The target was a SnoaL-like domain-containing protein from Micrococcaceae, possibly a single domain of a longer chain. Its binding site combined an exposed loop with a short strand leading into the proline-rich C-terminal tail.

Target sequence: MTEPTPSQKFHAIITAIATGELEALDSLVRYDIVDHNLIPAQGDGRPGLKYWAKSLRQAIPDLTGTVQDTVAEANKVAGRVQWAGTHSGDYMGVAATDAWIEFESFYILHFSDGLAVEWWDGTDTRQALRQAGATLTLPSPDREGSRW

The starting design was a 72-residue minibinder: MRREDFDSDEEYEEFWRYLRENYLLVTTPNGVSLLGRDDYVPVYGRNMSEEEKDRAEEKLLEWARRQFRALR

Co-folded model of the target and the binder:
């Protein structure tokens, strides 16, 4: 009766990502975890998830992450995470803006034998980009006399 | 990028169609980039002069031409 719940394991995973202590993922995430929302250049499995986490911390070295809510059923957990920090490094082609940003991510994890085996990531990128002063548009021809 | 920067009207139309089909334009006070499903392409960086932006646009066109060639 001492096994951590899926919700408690979700908290531990987010803490490992937020602090950069990614070796903690070795006891929380199965090596061949299926990540359904890979970012560019991210490989499969636990190594790919660590790559993603490192990329996030490289862009936001003062990253904090707080689990705001969880809903759990059997071997599944859905969680809402508030991320915050200074956008001081390039991330996925977006140049550092030096803005303080706060954004939410939603995750669904499935567990098997106490380890996460599937991962879905829904992140409100528009919230972070708007706080950094960014706009997202479709590429279109320059208007006369102006650049993009 | 202006129509006269291209070798033909067909190239101009192909360039913009390719970008619209594959990328979003991300504009911040510090730069401009193209964000795709599987990659990203920096366009302008922080504090570029107009001459640097001209060169960046030339590089973007060269990059795009390589994409068109690879598709054929």
């Amino acid at each position: 009766m001492t096994e951590p719940t899926p919700s408690q394991k979700f908290h531990a995973i987010i803490t490992a990502i937020a602090t950069g202590e990614l070796e903690a993922l070795d006891s929380l995430v199965r090596y061949d975890i299926v990540d359904h929302n890979l970012i560019p250049a991210q490989g499969d499995g636990r190594p790919g998830l660590k790559y993603w986490a490192k990329s996030l911390r490289q862009a936001i070295p003062d990253l904090t992450g707080t689990v705001q809510d969880t809903v759990a059923e059997a071997n599944k957990v859905a969680g809402r995470v508030q991320w915050a920090g200074t956008h001081s490094g390039d991330y996925m082609g977006v140049a550092a803006t030096d803005a303080w940003i706060e954004f939410e991510s939603f995750y669904i994890l499935h567990f098997s034998d106490g380890l996460a085996v599937e991962w879905w990531d829904g992140t409100d990128t528009r919230q972070a980009l708007r706080q950094a002063g960014a706009t997202l548009t479709l590429p279109s021809p320059d208007r006369e006399g102006s650049r993009w | 990028m202006r129509r006269e920067d291209f070798d033909s009207d067909e190239e101009y139309e192909e360039f913009w169609r390719y970008l619209r089909e594959n990328y979003l334009l991300v504009t911040t006070p510090n730069g401009v980039s193209l964000l795709g499903r599987d990659d990203y392409v920096p366009v302008y960086g922080r504090n570029m002069s107009e001459e640097e932006k001209d060169r960046a646009e030339e590089k973007l066109l060269e990059w795009a031409r390589r994409q068109f060639r690879a598709l054929r």

The structures and outcomes described here were all computed, and none was measured in a laboratory.

At the start, binder L25 and T27 formed backbone hydrogen bonds with target T137 and T135, pairing strand with strand. Binder N30, S33 and Y40 met the target loop around G93, while W16 and L19 lay against the tail. Every mutation below was in the binder, and each mutant was compared with the working design, the best one so far.

## Mutant 1: helix and strand

W16R, R20E and L25V together ranked worse. W16 had covered target P139, S140, P141 and W148, whereas arginine reached only P141. V25 kept the backbone bond to target T137, but the binder shifted. Losing a broad aromatic face against the prolines plausibly contributed.

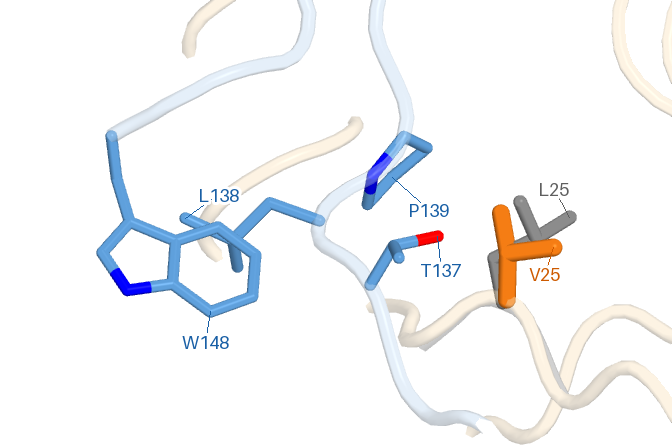
L25V near target T137, L138, P139 and W148, with the old side chain in gray, the new one in orange and target residues in blue. Only one of the repeated predictions is pictured each time, with dashes for its possible hydrogen bonds; the discussion ignores those that don't recur across predictions.

## Mutant 2: both sides of a turn

The combination of L25F, N30L, L34F and V43R was far inferior by the score. The binder could no longer be placed reliably, leaving the cause unclear. Leucine could not have made N30's side-chain hydrogen bond to target A96, but that was only one suspect.

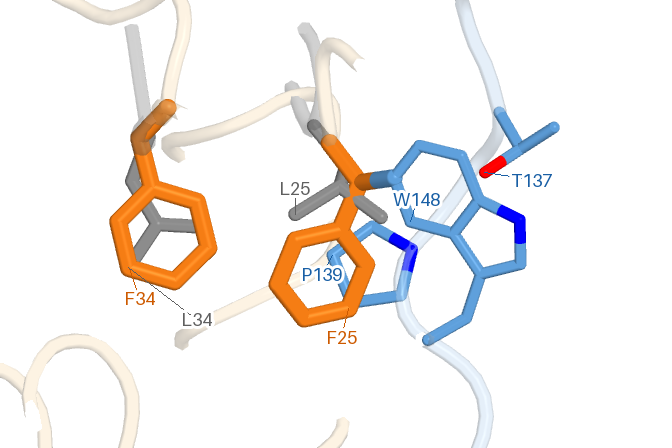
L25F and L34F with target T137, P139 and W148.

## Mutant 3: positions 16, 26 and 27

With W16R, V26R and T27L, the design ranked far worse, and its position on the target became uncertain. Arginine replaced both W16, by the tail's prolines, and V26, by target V94. Charges probably suited these nonpolar surfaces poorly.

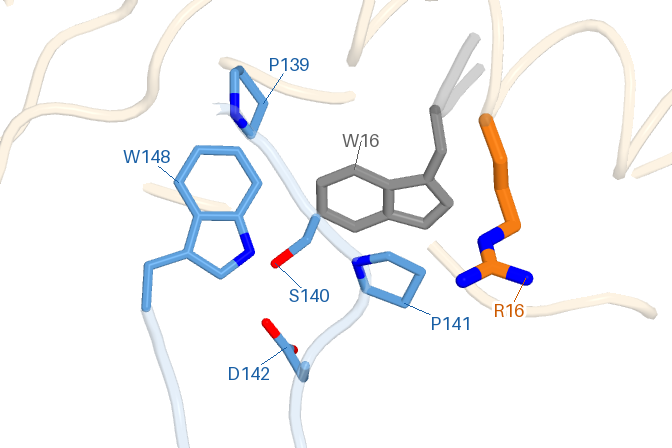
W16R, overlaid on the earlier pose, with target P139, S140, P141, D142 and W148.

## Mutant 4: two lysines and a glutamine

L19K, R20K and N30Q ranked worse, with no dependable binding geometry. L19 had rested against target P139 and W148, an unlikely home for a charge. Glutamine's extra length may also have upset N30's hydrogen bond to target A96.

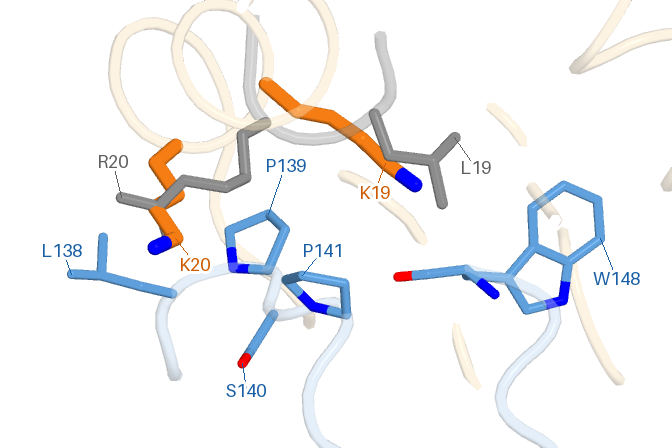
L19K and R20K beside target L138, P139, S140, P141 and W148.

## Mutant 5: threonine to valine

T27V left the ranking essentially unchanged and was not kept. Both residues bonded to target T135 through the backbone, so the threonine hydroxyl appeared dispensable.

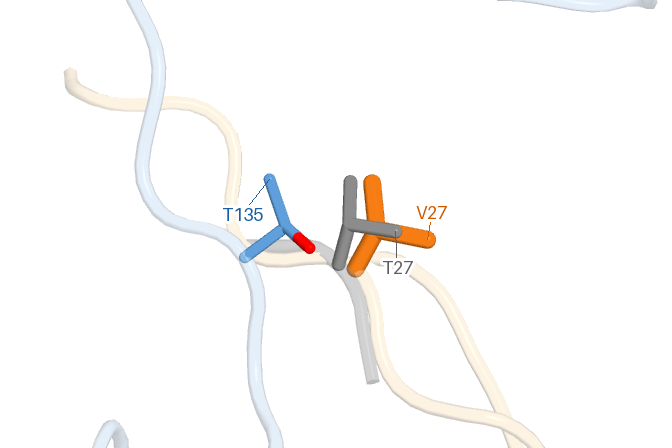
T27V opposite target T135.

## Mutant 6: alanine in the first helix

L19A ranked better and became the working design. Alanine still touched target P139, but target W148 lost contact with it and with binder W16, L25 and V43. Meanwhile, binder L24 reached target L136, and binder Y44 reached target D90 and A95. The smaller side chain may have let the binder settle against the strand and loop.

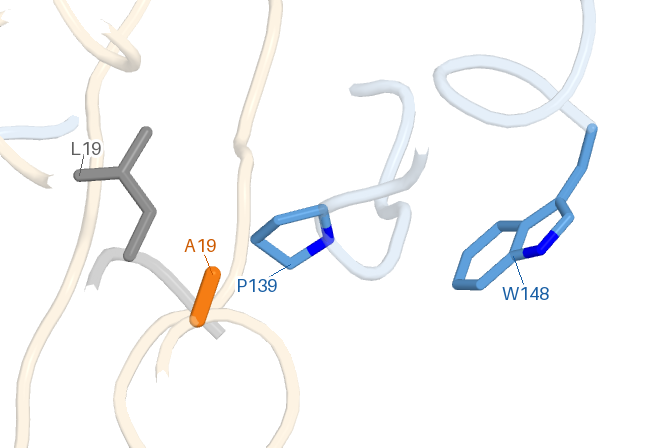
L19A with target P139 and W148.

## Mutant 7: around the third strand

Y23M, D38K, P42S and Y44I were together superior by the score, and all were carried forward. Where P42 had made no consistent contact, serine hydrogen-bonded to the backbone of target G93. I44 preserved the contacts with target D90 and A95, while positions 23 and 38 remained peripheral. The new bond was a plausible explanation, though P42S was never tested alone.

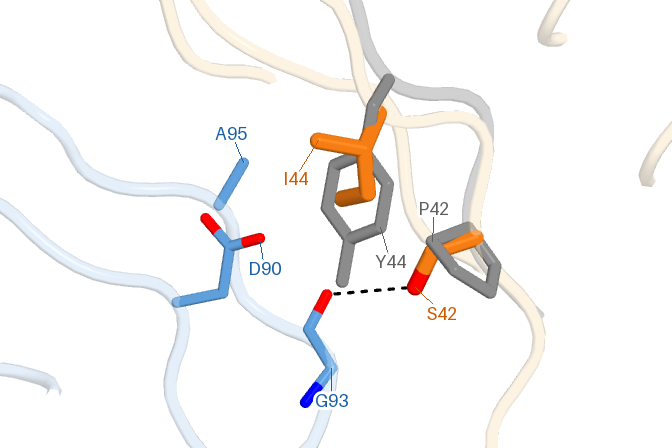
Y44I and P42S near target D90, G93 and A95.

## Mutant 8: tryptophan at 19

A19W ranked far worse. Alanine had sat against target P139, but with tryptophan no convincing complex emerged. Together with L19A, this suggested limited room here.

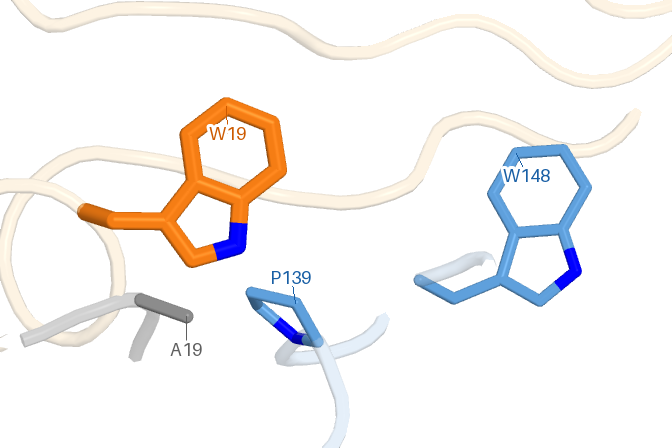
A19W beside target P139 and W148.

## Mutant 9: facing the loop

The mutant carrying G31N, L35F and Y40V ranked far worse. N31 gained hydrogen bonds to the backbone of target G93 and A95. However, F35 lost target G93, V40 lost target P40 and M92, and binder V26 lost target V94 and L136. The added bonds apparently could not offset the lost packing.

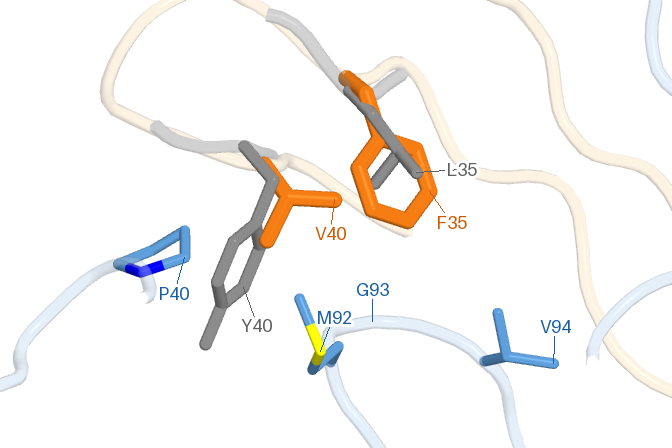
Y40V and L35F with target P40, M92, G93 and V94.

## Mutant 10: glycine to tyrosine

By the score, G31Y was far inferior, and it had no trustworthy placement. G31 had only grazed target A95. Glycine may have mattered because it left room for the target loop or allowed a backbone shape that other residues resist.

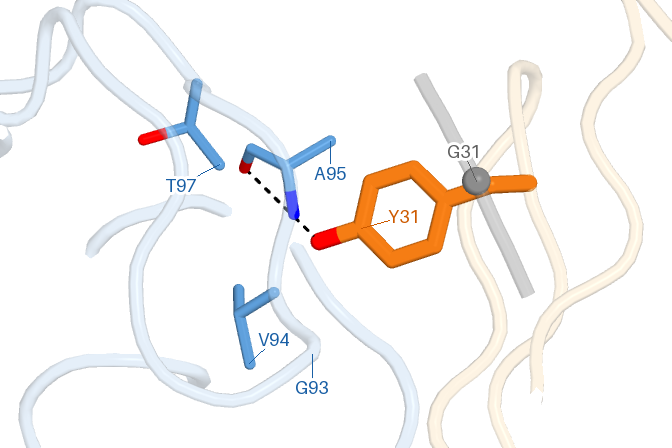
G31Y near target G93, V94, A95 and T97.

## Mutant 11: along the paired strand

L25R, T27V and K38D ranked better, giving a new working design. R25 retained the backbone pairing with target T137 and added a further hydrogen bond to that residue. V27 stayed paired with target T135, and the restored D38 only brushed target P40. Since T27V had been neutral earlier, arginine was the likeliest contributor, though it was not isolated.

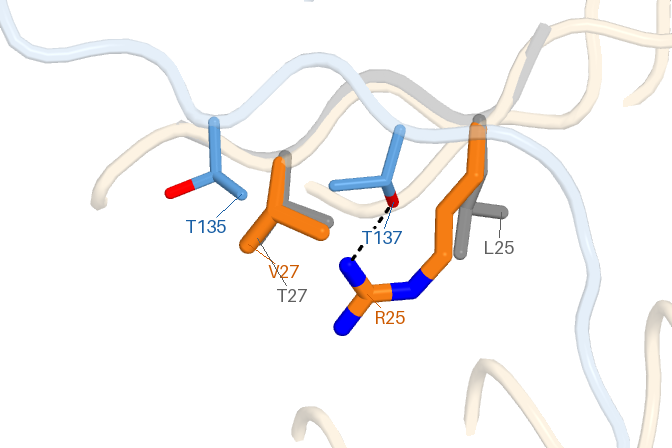
L25R and T27V opposite target T135 and T137.

## Mutant 12: positions 2, 20, 25 and 30

Combining R2K, R20Y, R25K and N30A made the design rank far worse. K25 lacked arginine's extra bond to target T137, and A30 lost N30's bonds to target A96 and D98. Binder T28 also lost its bonds to target A95 and A96. Y20's closer contact with target L138 seemingly did not compensate.

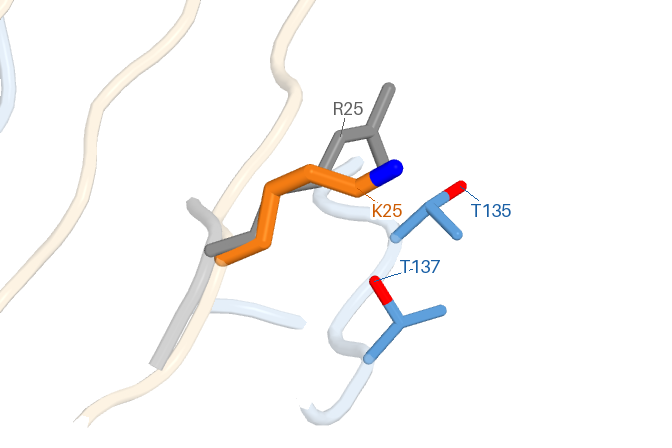
R25K with target T135 and T137.

## Mutant 13: four scattered positions

M1R, A19V, R25K and Y40F proved inferior by the score. Lysine again gave up the extra bond to target T137, and R1 brought a positive charge close to target R143. Either could have hurt. V19 still touched target P139, and F40 kept target M92 and G93 while adding target P40.

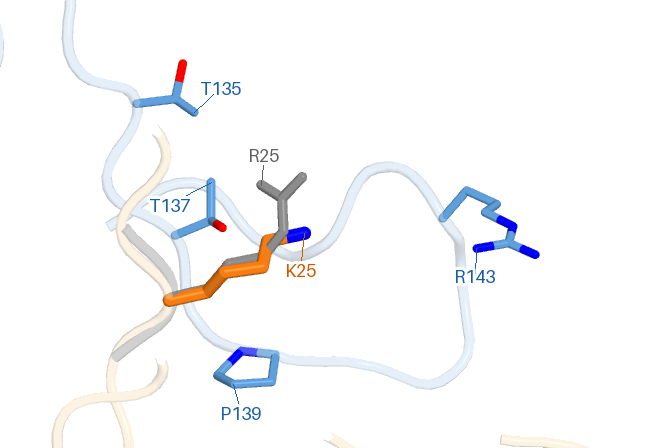
R25K among target T135, T137, P139 and R143.

## Mutant 14: a proline and two isoleucines

M1I, R25P and G31I ranked far worse, leaving the binder's placement unresolved. Proline lacks the backbone NH used in strand pairing, so it probably disrupted the link to target T137. Isoleucine also added bulk at 31, where tyrosine alone had been costly.

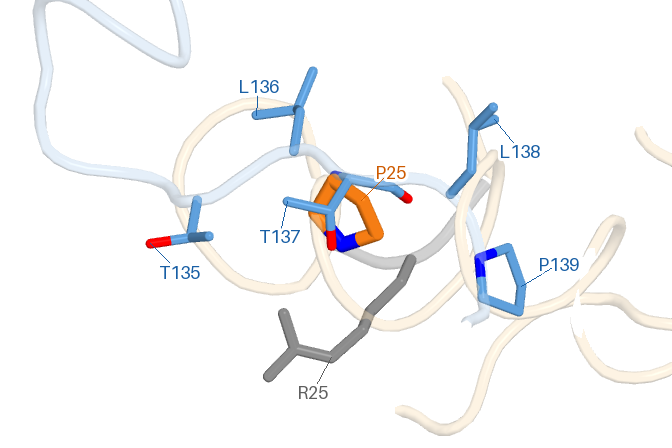
R25P, overlaid on the earlier pose, along target T135 to P139.

## Mutant 15: aromatic exchanges

With W16F, M23E, N30W and Y40H, the ranking was far worse, and the predicted arrangement was unreliable. The mutations shrank the rings facing target P139 to P141 and target M92, and replaced N30's hydrogen-bonding amide with a bulky indole. Their separate effects could not be resolved.

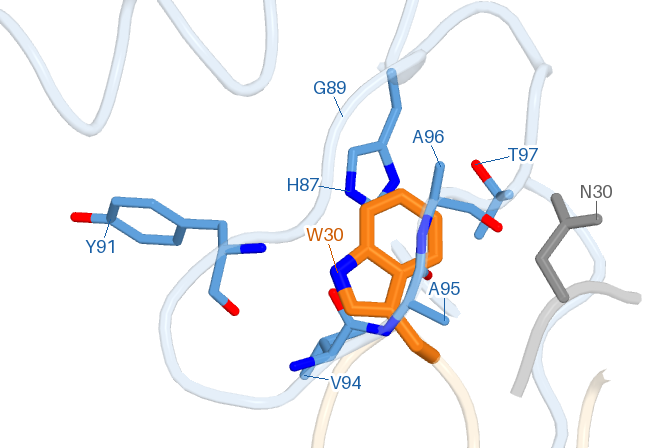
N30W, overlaid on the earlier pose, near target Y91, V94, A95, A96 and T97.

## Mutant 16: serine in the second helix

L71S ranked about the same and was not adopted. Neither leucine nor serine made a lasting contact with the target, consistent with the lack of effect.

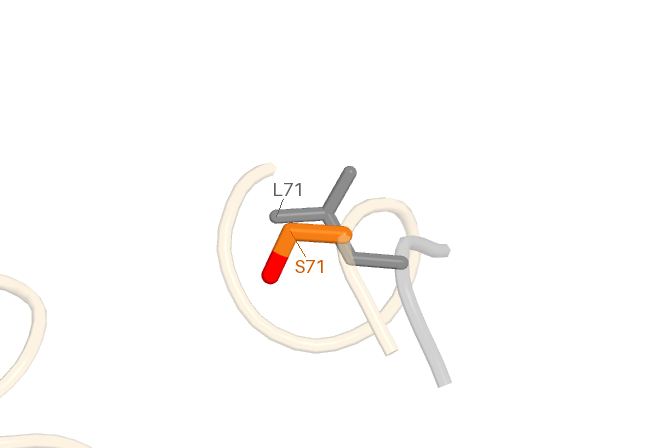
L71S, with the old binder overlaid on the new pose and no target residue near enough to draw.

## What this target wants

The best design overall was mutant 11, carrying L19A, Y23M, L25R, T27V, P42S and Y44I. It ranked far better than the start, with a confidently predicted interface.

Final sequence: MRREDFDSDEEYEEFWRYARENMLRVVTPNGVSLLGRDDYVSVIGRNMSEEEKDRAEEKLLEWARRQFRALR

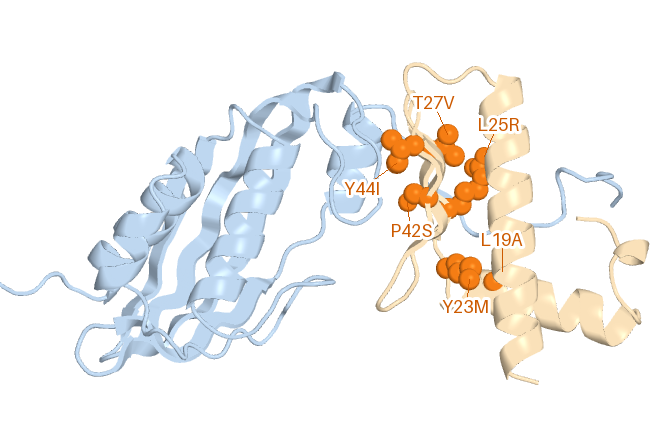
The final complex, with the target in pale blue, the binder in pale orange and side chains changed from the start as orange spheres.

The predictions favored a binder strand paired with target T135 and T137, with arginine at 25 and either threonine or valine at 27. Beside these, nonpolar L24 and V26 met target L136. Against the tail's prolines, the preferred arrangement was a broad tryptophan at 16 and a small alanine at 19. Contact with target W148 was dispensable.

At the target loop, the favored design used short polar side chains, T28, N30, S33 and S42, to hydrogen-bond with the backbone of G93, A95 and A96, with N30 also reaching target D98. Binder L35, Y40 and I44 supplied the surrounding packing.

The clearest things to avoid were bulky residues at 19 and 31. Mutants with several mutations also argued, less directly, against replacing W16 or N30, placing charges against nonpolar patches, and putting proline in the paired strand.